# Designing a minibinder for a DUF4219 domain-containing protein

The target is a DUF4219 domain-containing protein from Pentapetalae.

Target sequence: MASNGLSLNTPQTFTGENYQIWSVKMKSYLEAYDLWEFVMEDRLIQPLPANPTLAQIKAHSDEKTKKYKVKTIIQNSVSDSIFSKIIACETAKKAWETLKQEYQGSEQGRQNQILNLKRDFESLRMQDDETIAKYSDRISLIVNKIRLLGEDFKDDKIVEKILVTISE

Starting binder: SEAKRRRVARKLGLLAILFMLISRMIATYHRRKAEREASGEETEEVEAEAAEDEADFRFALRLLARARRMLARVEEEARQ

Predicted complex (target, then binder):
């Protein structure tokens, strides 16, 4: 049964990789459906007043439905293994914060590794008794590590380093 | 002298690597340009990408000119 009418594309299932990209796309999706506020705050649903109007009863019901809907959306946006980490979360906010705590540090760690490798690249110098082959291997090792971490490291930076080496 | 020959050979080897890398940059520009022309797209995103690639290409040509001047200097060093 097709249940996904003309809605915006949901983000791809989060499998534990590229948390930063996934989280930005999921936030944008929830904002487009006016649901992000239920992630940002653990809103208390106001109790109905005594003798509520029909409009008050409907608004109360709609808010409860949105609260459950957001939680379900987040739960369905992750792999089964990650779902087990958030299955006990009672609110969308807690589920979101659990994912952030578990995976945002991993993304920050990746970015820190990239920065450290770029620093190593900048400080790398050809030694007096080093062969060109060995120097090239040391450059390639650093550049390949940067590229495997997903950073676009263009050849022009390598060219500039070699120009400096020739000039000294 | 032996030290001079070793220094010149080292610089020439580095220049060979440099020219190879610049050639790769230029080849990348031509490949991407051919891909855009084959696609026929003319969106804002495609035009911005093309402008960026043109700037990268002009930069590669400046690097090539610099590398050629360095080669001339190394060749002069070898004659002395």
């Amino acid at each position: 049964m097709a249940s996904n009418g003309l809605s915006l594309n949901t983000p791809q299932t989060f499998t534990g990789e590229n948390y930063q990209i996934w989280s930005v796309k999921m936030k944008s999706y929830l904002e487009a459906y006016d649901l992000w506020e239920f992630v940002m705050e653990d809103r208390l649903i106001q109790p109905l007043p005594a003798n509520p109007t029909l409009a008050q009863i409907k608004a109360h019901s709609d808010e409860k439905t949105k609260k459950y809907k957001v939680k379900t959306i987040i739960q369905n946006s992750v792999s089964d293994s990650i779902f087990s980490k958030i299955i006990a979360c009672e609110t969308a906010k807690k589920a979101w914060e659990t994912l952030k705590q578990e995976y945002q540090g991993s993304e920050q760690g990746r970015q820190n590794q990239i920065l450290n490798l770029k620093r190593d690249f900048e400080s790398l110098r050809m030694q007096d008794d080093e062969t060109i082959a060995k120097y090239s291997d040391r450059i390639s090792l650093i550049v390949n590590k940067i590229r495997l971490l997903g950073e676009d490291f263009k050849d022009d930076k390598i060219v500039e380093k070699i120009l400096v080496t020739i000039s000294e | 002298s032996e030290a001079k020959r070793r220094r010149v050979a080292r610089k020439l080897g580095l220049l060979a690597i440099l020219f190879m890398l610049i050639s790769r940059m230029i080849a990348t520009y031509h490949r991407r340009k051919a891909e855009r022309e084959a696609s026929g797209e003319e969106t804002e995103e495609v035009e911005a990408e093309a402008a960026e690639d043109e700037a990268d290409f002009r930069f590669a040509l400046r690097l090539l000119a610099r590398a050629r001047r360095m080669l001339a200097r190394v060749e002069e060093e070898a004659r002395q």

All structures and outcomes here are model predictions, and none has been tested in an experiment.

1. True or false: R24G in the binder strengthens binding? False; predicted binding is essentially unchanged, and the starting design remains the baseline. In the binder's first helix, R24 forms a salt bridge with target D155 but also lies near the positive charge of target R147. Glycine removes both the attraction and the repulsion, which may roughly cancel.

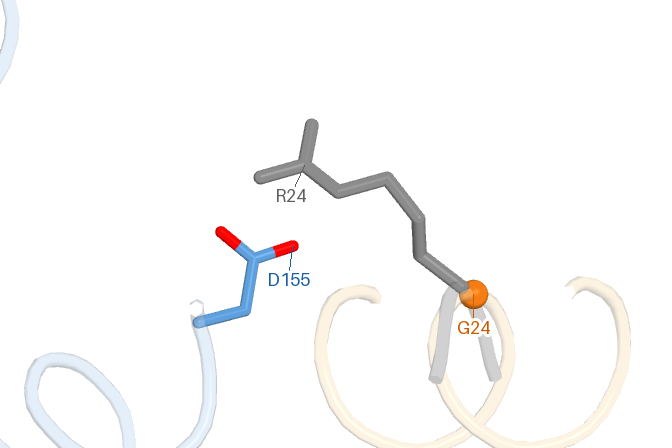
R24G beside target D155, with the old residue in gray, the new one in orange and the target's in blue. Each close-up shows one of several predicted models, with close polar atoms joined by dashes; the text goes by what most predictions agree on, which may be fewer bonds.

2. Does K11G+G13N make the binder–target association less stable? Yes, it is predicted to be far less stable, and the pair is dropped. In the first helix, K11 only grazes target I166, as G13 does target I132. The candidate cannot be placed reliably on the target, so its contacts are unknown. Glycine may loosen the helix, or asparagine may crowd I132, but the effects cannot be separated.

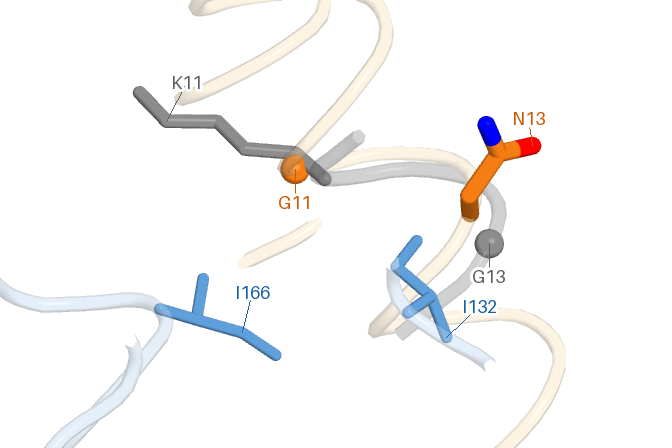
K11G+G13N with target I132 and I166.

3. If we introduce R10K+M25N, should we expect the binder to improve? No, expect a decline, so the baseline stays. Both mutations are in the first helix. Lysine keeps arginine's contact with target M126 and its hydrogen bond to the backbone of D128, but loses the one to Q127. Asparagine trades methionine's packing against target D155 and D156 for a hydrogen bond to D156, and binder M70 loses contact with target L163. Either mutation could be responsible.

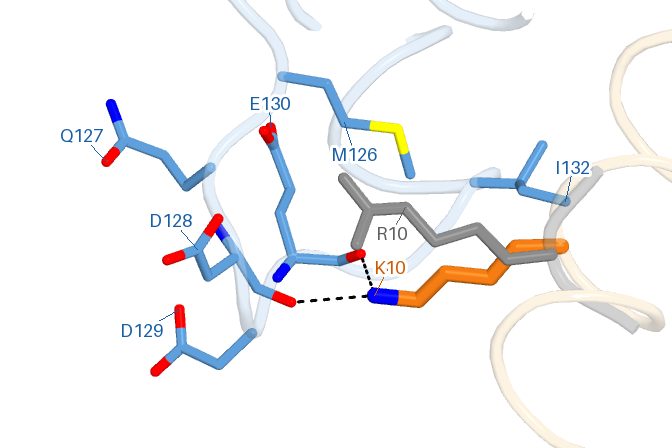
R10K with target M126, Q127, D128 and their neighbors.

4. Is it true that K11I strengthens binding? Yes, predicted binding improves, and this candidate becomes the baseline. Like lysine, isoleucine only brushes target I166. Binder I17 gains contact with target I162, while binder R10 loses its hydrogen bonds to the target backbone and binder L14 loses contact with target M126. These mixed changes do not clearly explain the gain, though a nonpolar side chain may be a better neighbor for I166.

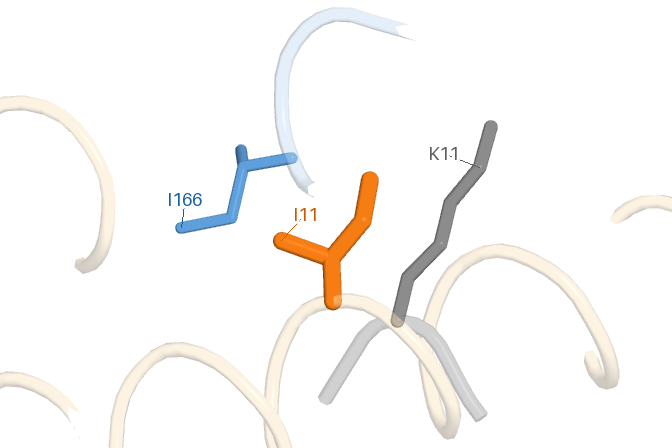
K11I beside target I166.

5. Does R10K+F59Q make the association less stable? No, the modelled association becomes more stable, and both mutations are carried forward. Lysine rests against target M126 as arginine does. In the second helix, glutamine replaces phenylalanine's contact with target D156 with a hydrogen bond to target E160, and binder I11 now settles against target I166. A polar side chain plausibly suits this acidic patch, and R10 has no backbone hydrogen bonds left to lose, unlike in candidate 3. Still, neither mutation can be credited alone.

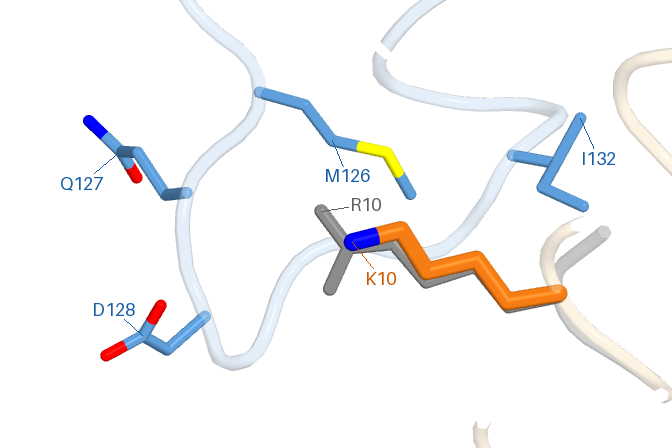
R10K with target M126, Q127, D128 and I132.

6. Should we expect R66I to improve the binder? No, expect no meaningful change, and R66 stays. Either side chain reaches from the second helix to target L163. The hydrocarbon stem of arginine may already supply what isoleucine offers.

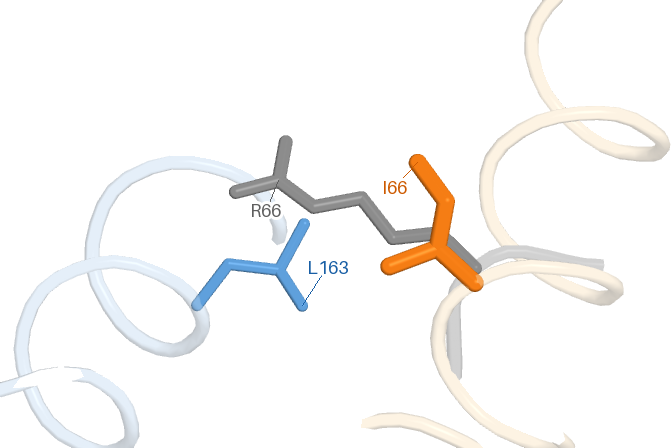
R66I beside target L163.

7. True or false: L14Y+R24Y strengthens binding? False; predicted binding is far weaker, and the baseline holds. Binder L14, in the first helix, nestles among target I132, Y135, I162, T165 and I166, while binder R24 pairs with target D155. With the tyrosines, no dependable complex emerges. Since losing R24 is tolerated in candidate 1, a bulky ring and hydroxyl in L14's largely nonpolar pocket are the likelier problem, although Y24 could also interfere.

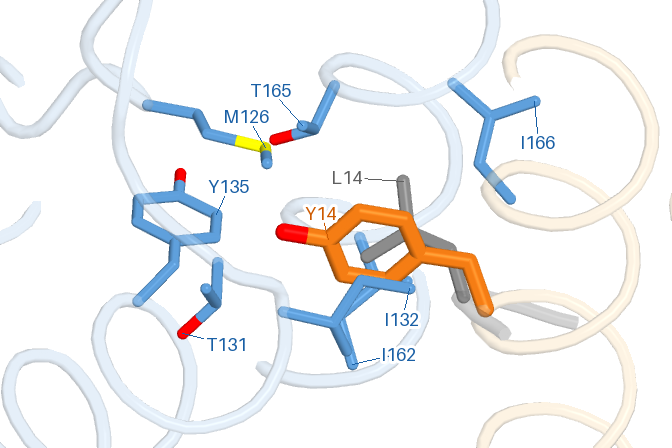
L14Y among target residues including I132, Y135, I162, T165 and I166.

8. Does L18V destabilize the association? No, computed stability rises, and V18 joins the baseline. In the first helix, leucine touches target V159, I162 and L163, whereas valine keeps I162 and L163 but gives up V159. Binder Q59 also gains contact with target D156. The shorter side chain may let the helices sit more comfortably on this nonpolar surface.

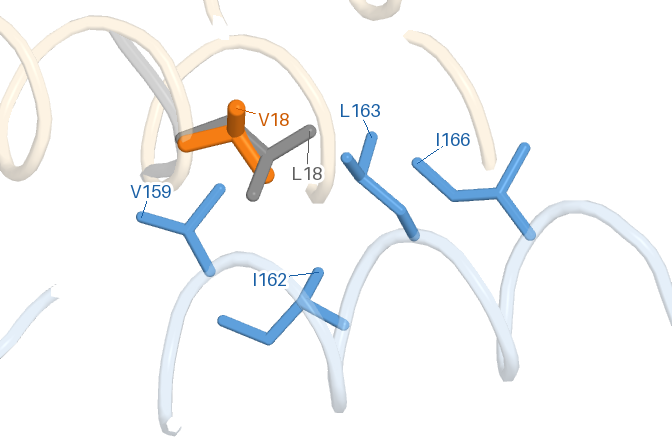
L18V with target V159, I162, L163 and I166.

9. If we introduce D56E, should the binder improve? No, expect much the same result, so D56 stays. Either acid in the second helix lies against target K154 and forms a salt bridge with it. With glutamate, binder E52 loses its own bridge to K154 and binder R32 comes near that like charge, without an evident net cost.

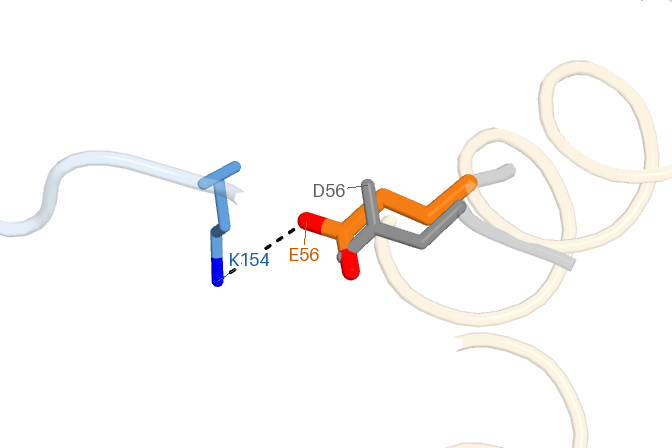
D56E beside target K154.

10. True or false: A65E tightens binding? False; predicted binding hardly moves, and the mutation is not kept. Neither alanine nor glutamate at this second-helix position makes lasting contact with the target, which probably explains the indifference.

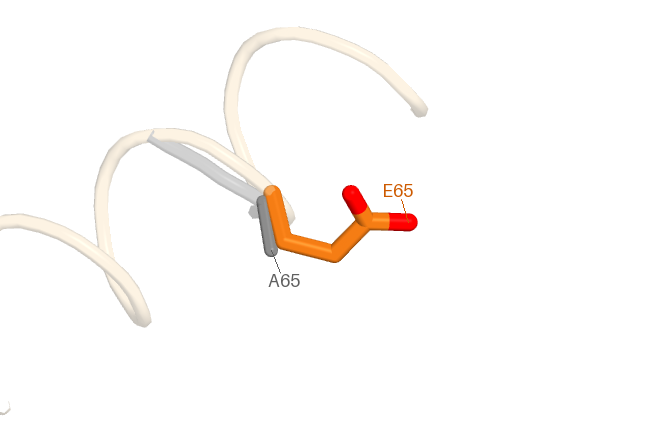
A65E, with no target residue close enough to be drawn.

11. Does M70A make the association less stable? No, modelled stability is about the same, and M70 is retained. Late in the second helix, methionine lies across target L163 and I166, while alanine just skims I166. That packing appears dispensable, though the contacts do not show why.

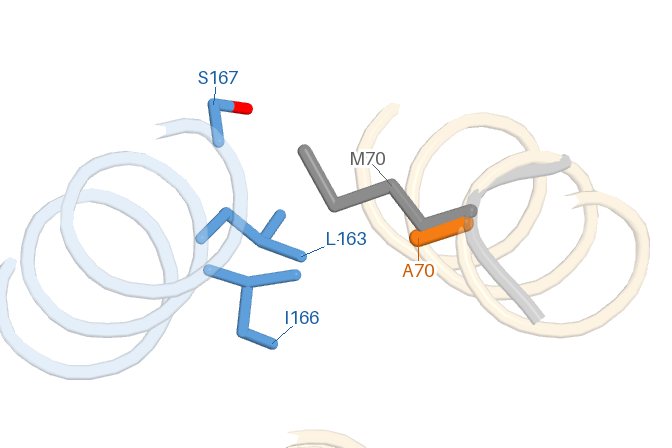
M70A with target L163, I166 and S167.

12. Should we expect improvement from L14W+L63N? No, expect a large decline, and both are discarded. Tryptophan meets the same target residues as L14: M126, I132, Y135, I162 and I166. In the second helix, L63 touches target D156 and V159, whereas asparagine touches V159 and L163. Binder I17 loses target I162, and binder Q59 loses target D156. The large ring may wedge the surfaces apart, or the polar amide may be poorly satisfied against nonpolar neighbors; this pair cannot tell us which.

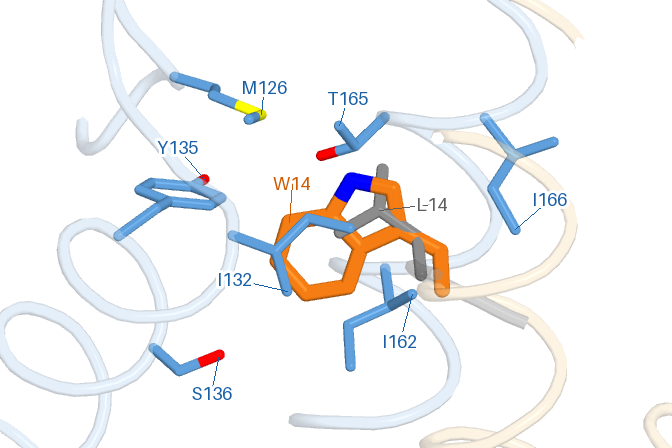
L14W among target residues including M126, I132, Y135, I162 and I166.

13. Is it true that L63Y strengthens binding? No, computed binding is essentially unchanged, so L63 stays. Tyrosine keeps leucine's contacts with target D156 and V159, extends to E160 and L163, and hydrogen-bonds to E160 and the backbone of D156. Binder R66 also gains a salt bridge to E160. However, binder Q59 loses its hold on D156 and E160, and binder D56 loses its packing against target K154, so gains and losses may offset each other.

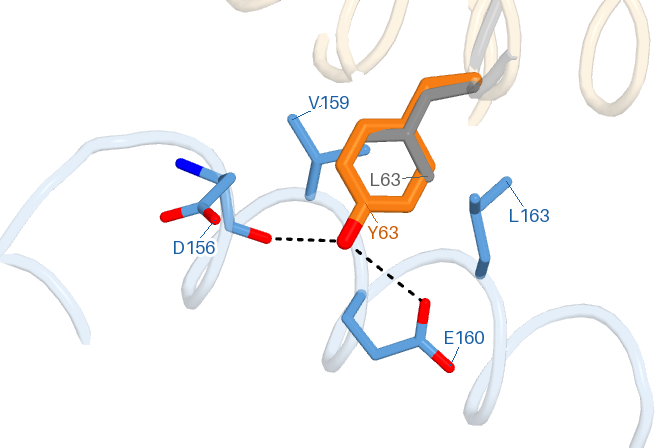
L63Y with target D156, V159, E160 and L163, the old binder overlaid on the new pose.

14. Does D56A destabilize the association? No, predicted stability is about the same, and the baseline is unchanged. Alanine gives up aspartate's packing and salt bridge with target K154, and binder E52 loses its bridge too. These charge pairs seem to contribute little, as is common where water competes for them.

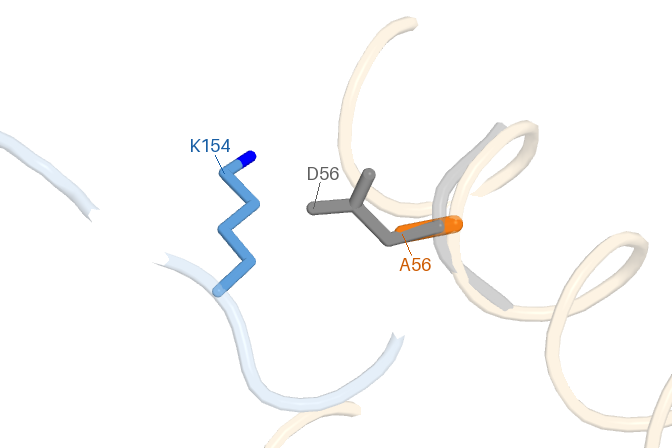
D56A beside target K154.

15. If we introduce K10V+R66Y, should we expect a better binder? No, expect no real difference, and neither is kept. K10 touches target M126 and I132, while valine reaches only M126. Tyrosine takes over R66's contact with target L163. Both positions appear tolerant, although opposing effects could be hidden within the pair.

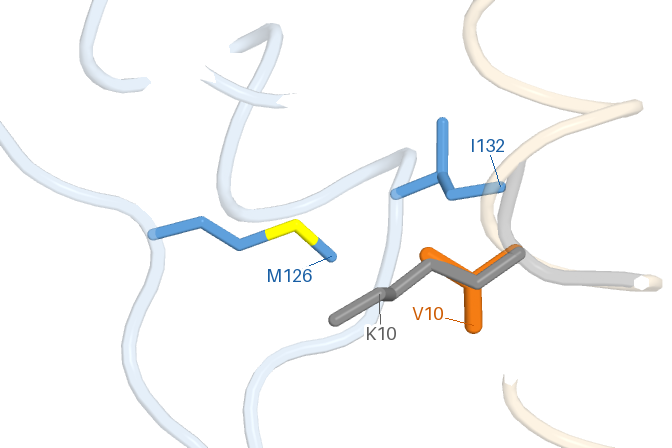
K10V with target M126 and I132.

16. True or false: D56P strengthens binding? False; predicted binding becomes far weaker, and D56 stays. Proline loses the packing and salt bridge with target K154, but so does alanine in candidate 14, without penalty. The likely cause is therefore the backbone: proline lacks the amide hydrogen needed for helical hydrogen bonding and may distort the second helix.

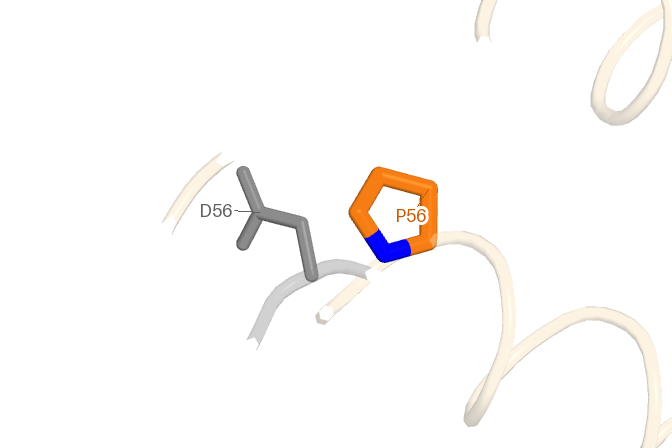
D56P, with the old binder overlaid on the new pose and no target residue near enough to be drawn.

17. Does Q59T make the association less stable? No, computed stability is similar, and Q59 is retained. Threonine keeps the contact with target D156 but loses the hydrogen bond to target E160. Binder R62 now forms a salt bridge with E160 and binder L63 leans against it, which may compensate.

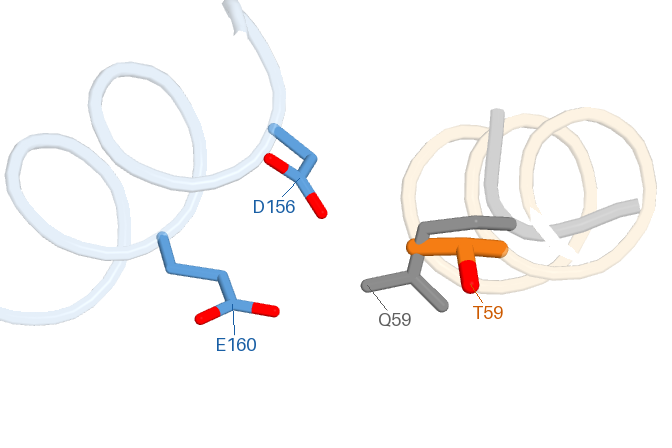
Q59T with target D156 and E160.

The best design overall is candidate 8, which carries R10K+K11I+L18V+F59Q and is predicted to be far better than the start, with a confidently modelled interface.

Final binder: SEAKRRRVAKILGLLAIVFMLISRMIATYHRRKAEREASGEETEEVEAEAAEDEADFRQALRLLARARRMLARVEEEARQ

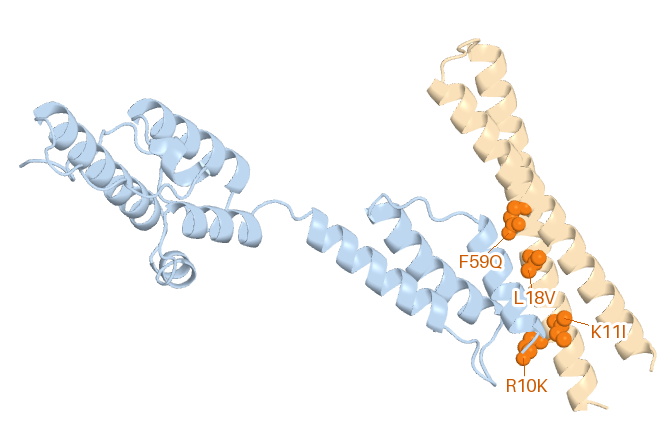
The final complex, with the target in pale blue, the binder in pale orange and the side chains of R10K+K11I+L18V+F59Q as orange spheres.

The predictions favor a first helix that lays medium-sized aliphatic side chains on the target's nonpolar surface, formed by M126, I132, Y135, I158, V159, I162, L163 and I166. Binder L14 sits at its center, supported by I11, L15, I17, V18, L21 and I22. The clearest preferences are isoleucine over lysine at 11 and valine over leucine at 18.

Near the target's acidic D155, D156 and E160, the favored designs keep binder M25 and have glutamine or threonine at 59, though these preferences rest on paired mutations. Leucine or tyrosine serves at 63. Binder positions 24, 56, 65, 66 and 70 each tolerate some substitution, and the salt bridges to target K154 and D155 appear optional.

The predictions argue against proline at binder position 56. They also caution against large aromatics at 14, glycine at 11 and asparagine at 13, 25 or 63, although none of those mutations is examined on its own.